The target is inactive dihydropteroate synthase 2 from Mycobacteriales: MVDAVIGEVTAAAERAAAAGVARDRILIDPTHDFGKNTFHGLALLRHTKDLVNTGWPVLMALSNKDFVGETLGVGLTERLEGTLAATALAAAAGARMFRVHEVGPTRRVLEMVAAIQGERAPARTVRGLA

The starting design is a 94-residue minibinder: GPFYIFDEDDFNLFLNGLSDIDDDEEAETDYEPVIDEDGTILPIDFLDQDNPKVRALLEAFLRRRGVEDPEDMTLEDVVRFINENPIWVLIFIR

The site combines the target's strands, around L27, L59 and M97–R99, with neighboring helices that present V9, A16, V103 and L110. The binder meets it with strands at residues 4–6 and 88–91, supported by loops and helices. All structures and binding effects here are computed, and none has been checked by experiment.

## Design 1: L47A

Here L47A is examined, and predicted binding is diminished. Binder L47 sits in a loop against target R15. Alanine keeps that contact and binder F46 now reaches target A16, so the contacts alone don't explain the drop. The start remains the running best.

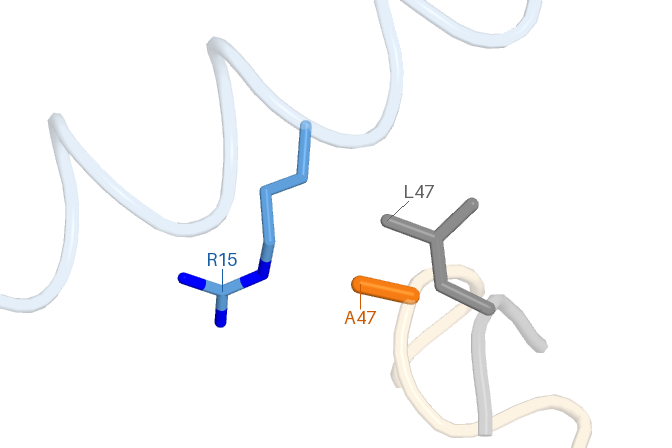
L47A beside target R15, with the old side chain gray, the new one orange and target residues blue. Each close-up shows one of several predicted models, with close polar atoms joined by dashes; the discussion ignores those that don't recur across predictions.

## Design 2: F6K/V79Q

With F6K/V79Q, the binder is predicted to bind far less avidly. On the binder's first strand, lysine loses phenylalanine's contacts with target L59 and M97 and its backbone hydrogen bond to F98. Helix residue 79 trades its fit against target A19–V21 for a hydrogen bond to A19, and the pose shifts. Either polar replacement could be responsible.

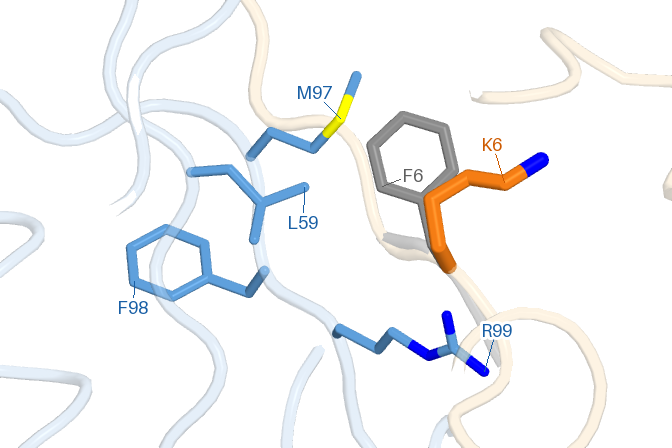
F6K with target L59, M97, F98 and R99.

## Design 3: F46H/N85D

F46H/N85D is worth a look, because it impairs modeled binding. Histidine gives up the loop's contact with target V21, while aspartate keeps the backbone hydrogen bond to target R25. Binder L47, V79 and I82 also lose contacts, and the blame can't be divided between the mutations.

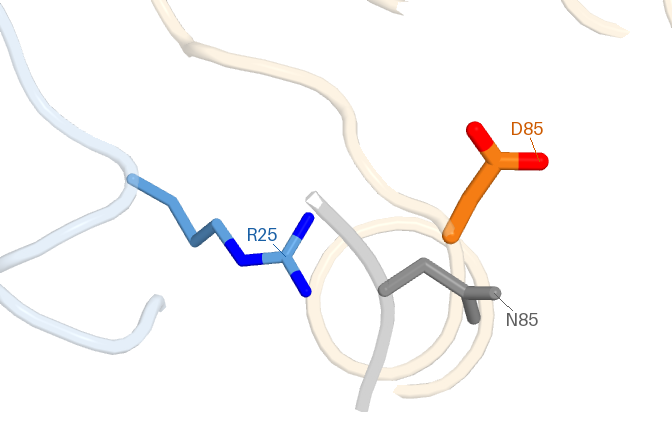
N85D beside target R25.

## Design 4: F11Y/F92V

Next comes F11Y/F92V, which leaves predicted binding about the same. In the binder's first helix, tyrosine rests against target R99 as phenylalanine did. The smaller valine at loop position 92 loses target T31. The pair is tolerated but not kept.

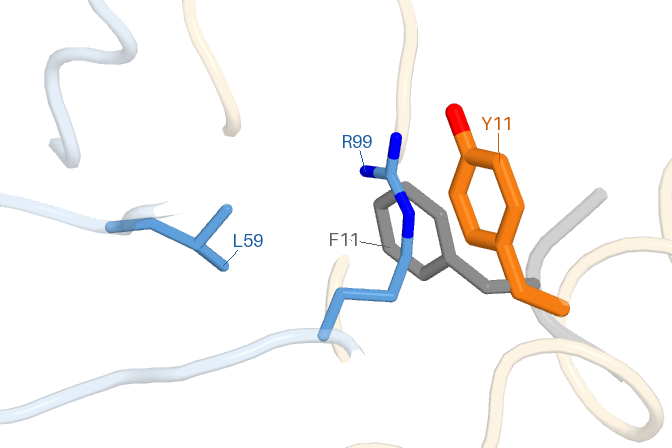
F11Y with target L59 and R99.

## Design 5: Y4F

With Y4F, the binder is expected to bind much as before. Both strand residues touch target M97 and form backbone hydrogen bonds with R96 and F98, suggesting that the tyrosine hydroxyl adds little. The start is still the running best.

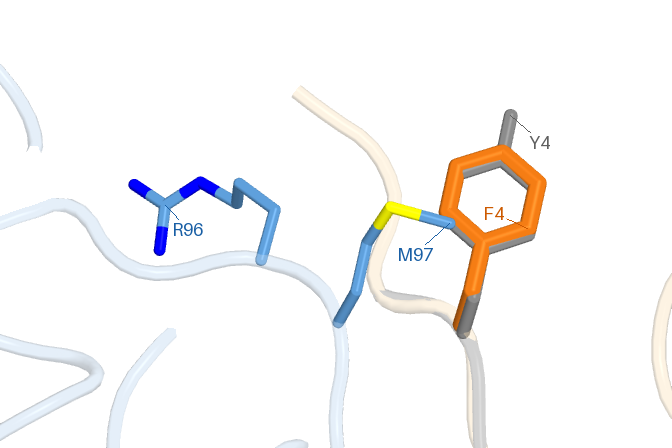
Y4F with target R96 and M97.

## Design 6: G1W/V79D

G1W/V79D deserves attention because it severely impairs predicted binding, leaving no reliable placement for the binder. G1 only grazed target R96 and E119, whereas V79 lay against A19–V21. A charge on that nonpolar patch is a plausible cause, though the bulky terminal tryptophan may contribute.

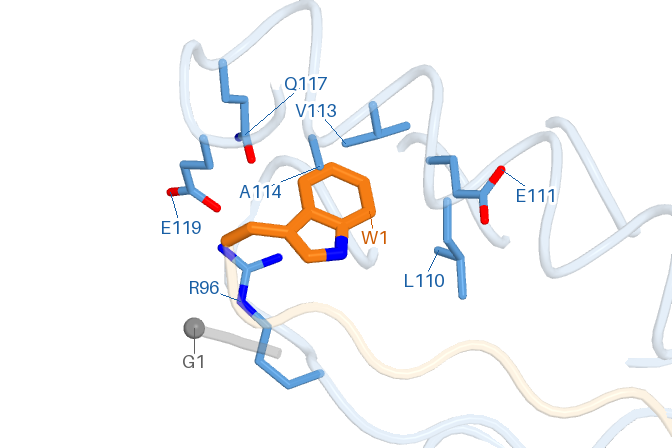
G1W laid onto the earlier pose, near target R96, L110, A114 and E119.

## Design 7: Y4K/I93L

Here Y4K/I93L is examined, and predicted binding is enhanced. Lysine preserves the strand's hydrogen bonds and still touches target M97, probably through its long hydrocarbon stem. In the binder's terminal loop, leucine keeps target E8 and V9, adding V5 and a backbone hydrogen bond to T31. Those additions are suggestive, but neither mutation is tested alone. This becomes the running best.

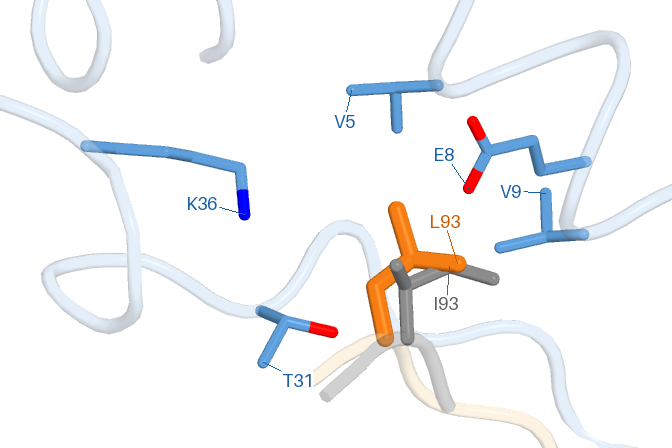
I93L with target V5, E8, V9, T31 and K36.

## Design 8: I44E

With I44E, the model has the binder holding the target more avidly. Neither residue at this loop position makes lasting contact with the target. Elsewhere, binder N83, L90 and F92 gain contacts with target A22, L27 and T31, while binder E8 loses its salt bridge to target R99 and its backbone bond to V100. The benefit may be indirect, perhaps from replacing an exposed greasy side chain. The running best now carries Y4K/I44E/I93L.

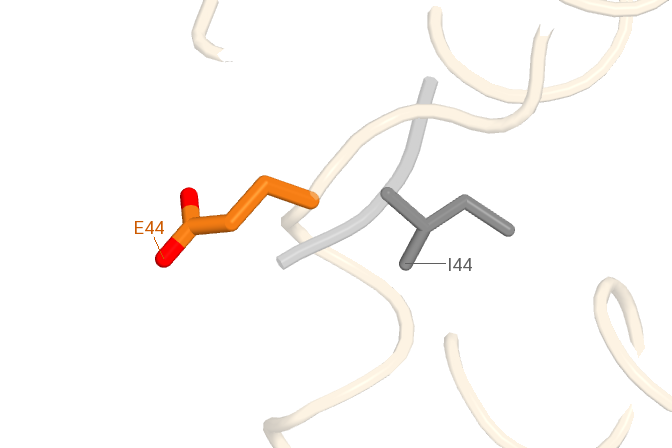
I44E, with no target residue near enough to draw.

## Design 9: K4A

K4A is worth a look, because it weakens predicted binding. Alanine retains the backbone bonds to target R96 and F98 but cannot reach M97. Tyrosine, phenylalanine and lysine all can, so length seems to matter here. Binder E8 regains its salt bridge, which is not enough to compensate.

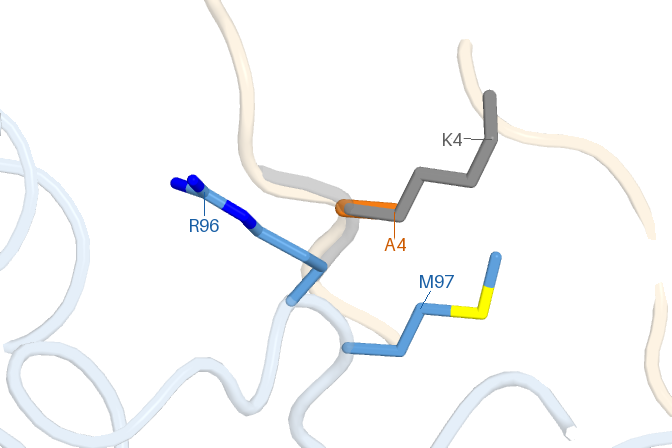
K4A with target R96 and M97.

## Design 10: D7Y/F11N

Turning to D7Y/F11N, predicted binding is diminished. Loop residue D7 only brushed target V100 and V103, and tyrosine settles against H101 and V103. Asparagine, however, loses the contact with target R99 that either aromatic residue makes at position 11. That loss may outweigh the gain, though the effects aren't separated.

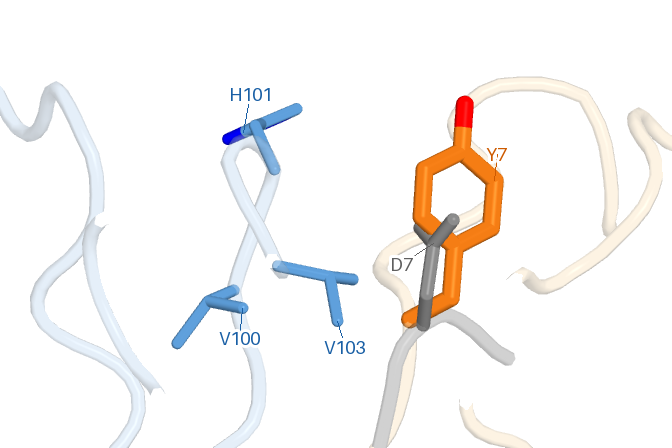
D7Y with target V100, H101 and V103.

## Design 11: F6V

With F6V, the binder is expected to bind less avidly. Valine keeps the backbone bonds to target F98 and V100 and touches M97 and R99, but misses L59. Binder F92 also leaves target T31 and F34. Lysine missed L59 too, which suggests that position 6 needs a large hydrophobic side chain.

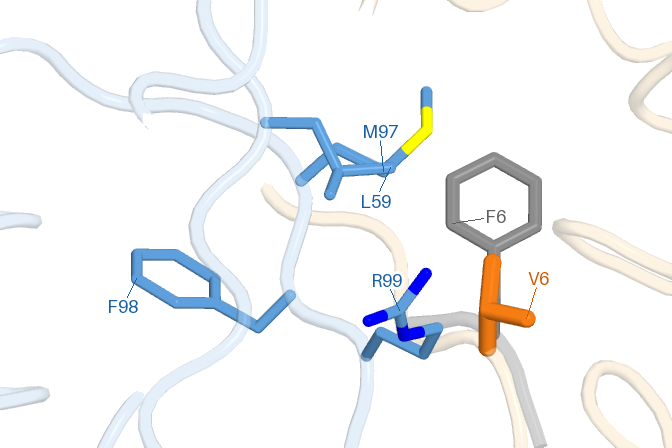
F6V with target L59, M97, F98 and R99.

## Design 12: L47V

L47V merits a look, because it sharply impairs modeled binding. In the running best, leucine lies against target A16, and the shorter, branched valine has no lasting target contact. That seems a small loss for so large a drop, so the shape of the binder's loop may also be affected.

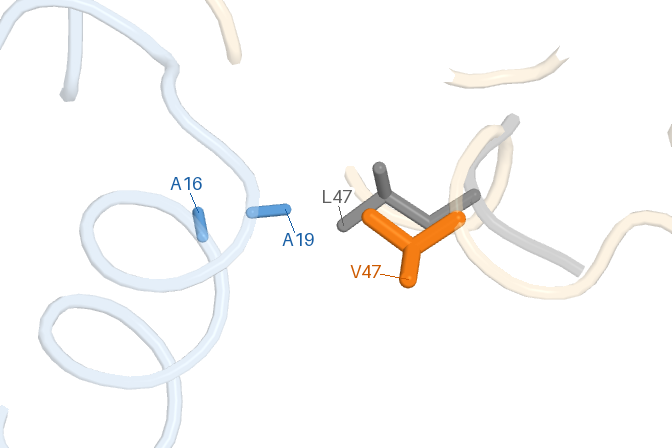
L47V with target A16 and A19.

## Design 13: L90F

Here L90F is examined, and predicted binding is reduced. From the binder's last strand, leucine touches target L27, D29 and L59. Phenylalanine keeps only L59, probably because its rigid ring fits less well between these residues.

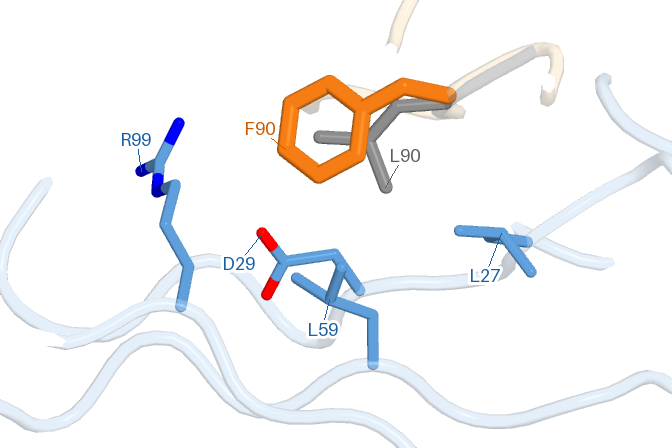
L90F with target L27, D29, L59 and R99.

## Design 14: N83S/W88G

With N83S/W88G, predicted binding is far weaker, and the model cannot place the binder with confidence. N83 hydrogen-bonded to the backbone of target G20 and A22, while W88 covered R25, L27 and M97. Serine is shorter, and glycine removes the ring and tends to loosen a strand. Either could undermine the interface.

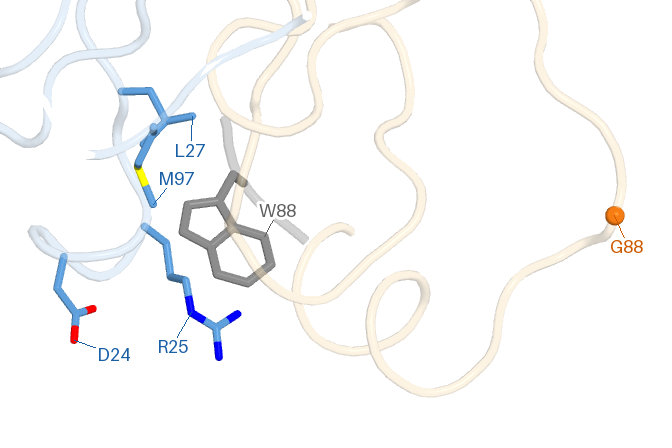
W88G laid onto the earlier pose, with target D24, R25, L27 and M97.

## Design 15: I5D/R94Y

I5D/R94Y is worth examining, because it greatly impairs predicted binding. Strand residue I5 nestled among target V103, T106, R107 and L110. Aspartate loses them all, the pose shifts, and binder F3 and K4 come away from target R96. Tyrosine gives the previously unengaged terminus a contact with target F34. The lost hydrophobic anchor is the likelier cause, though it isn't isolated.

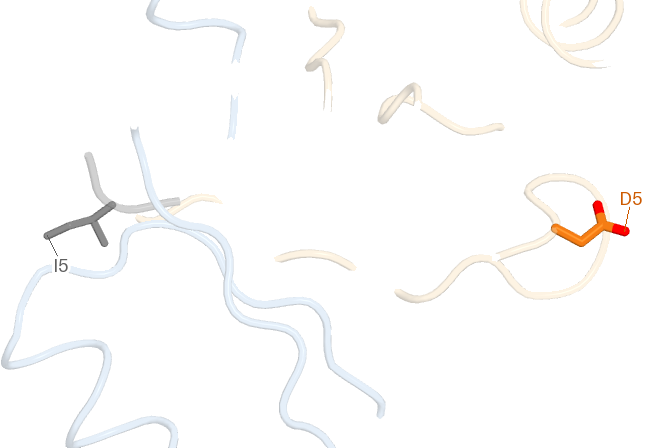
I5D, with the old binder laid onto the new pose and no target residue near enough to draw.

## Design 16: L47M

Now L47M is examined, and predicted binding falls steeply. Methionine keeps target A16 and adds R15 and A19, while binder F92 loses target F34. These changes don't readily explain the result. Since alanine and valine also fare worse, leucine's particular shape seems to matter more than reach.

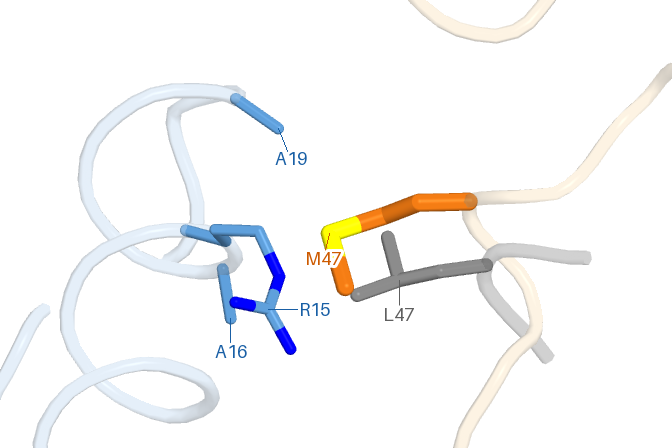
L47M with target R15, A16 and A19, the old binder laid onto the new pose.

## Design 17: F92I

With F92I, the binder is predicted to bind less avidly. Isoleucine exchanges target T31 and F34 for D29, and binder F6 loses target L59 and R99. Valine was tolerated here alongside F11Y in the starting design, so any advantage of the ring may depend on its surroundings.

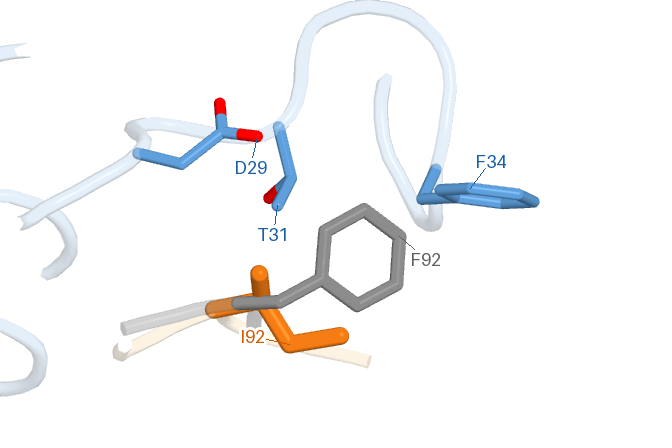
F92I with target D29, T31 and F34.

## Design 18: I82D

I82D is worth a look, because it drastically impairs modeled binding, and no dependable pose emerges. Helix residue I82 met target R25 through a backbone hydrogen bond, which aspartate could in principle also make. The charge may instead disturb the binder's own packing.

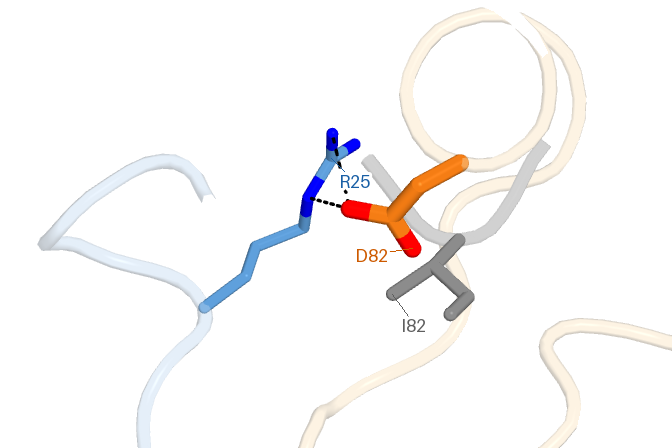
I82D beside target R25.

## What the target wants

The overall best is design 8, carrying Y4K/I44E/I93L, with a confidently modeled interface and far better predicted binding than the start: GPFKIFDEDDFNLFLNGLSDIDDDEEAETDYEPVIDEDGTILPEDFLDQDNPKVRALLEAFLRRRGVEDPEDMTLEDVVRFINENPIWVLIFLR

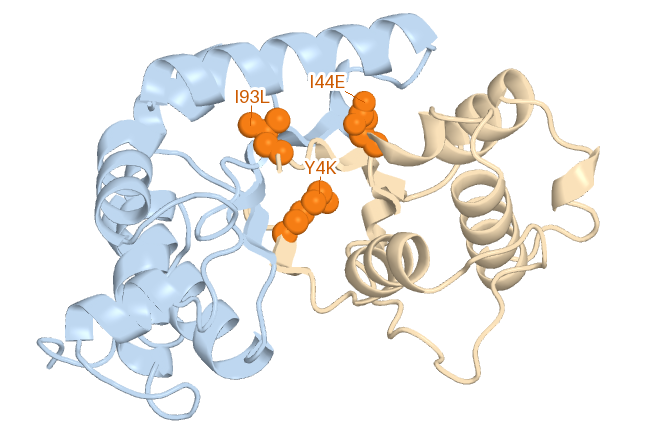
The final complex, with the target pale blue, the binder pale orange and side chains that differ from the start as orange spheres.

The predictions favor two stretches of backbone pairing: binder 4 and 6 with target R96, F98 and V100, and binder 89 and 91 with target R25, L27 and D29. Along the first, they favor a long side chain at 4 to reach target M97, hydrophobic I5 against the helix, and F6 reaching L59. Along the second, the best model uses broad W88, aliphatic V89, L90 and I91, then F92 and L93.

Around these strands, the predictions favor leucine at 47, isoleucine at 82 and glutamate at 44. An aromatic at 11, nonpolar V79 and hydrogen-bonding N83 also seem worth keeping, though that evidence comes from paired mutations. The changes to avoid are shrinking the anchors, putting charge at 5, 6, 79 or 82, and adding bulk at 90. An extra contact or a salt bridge to target R99 does not by itself improve predicted binding.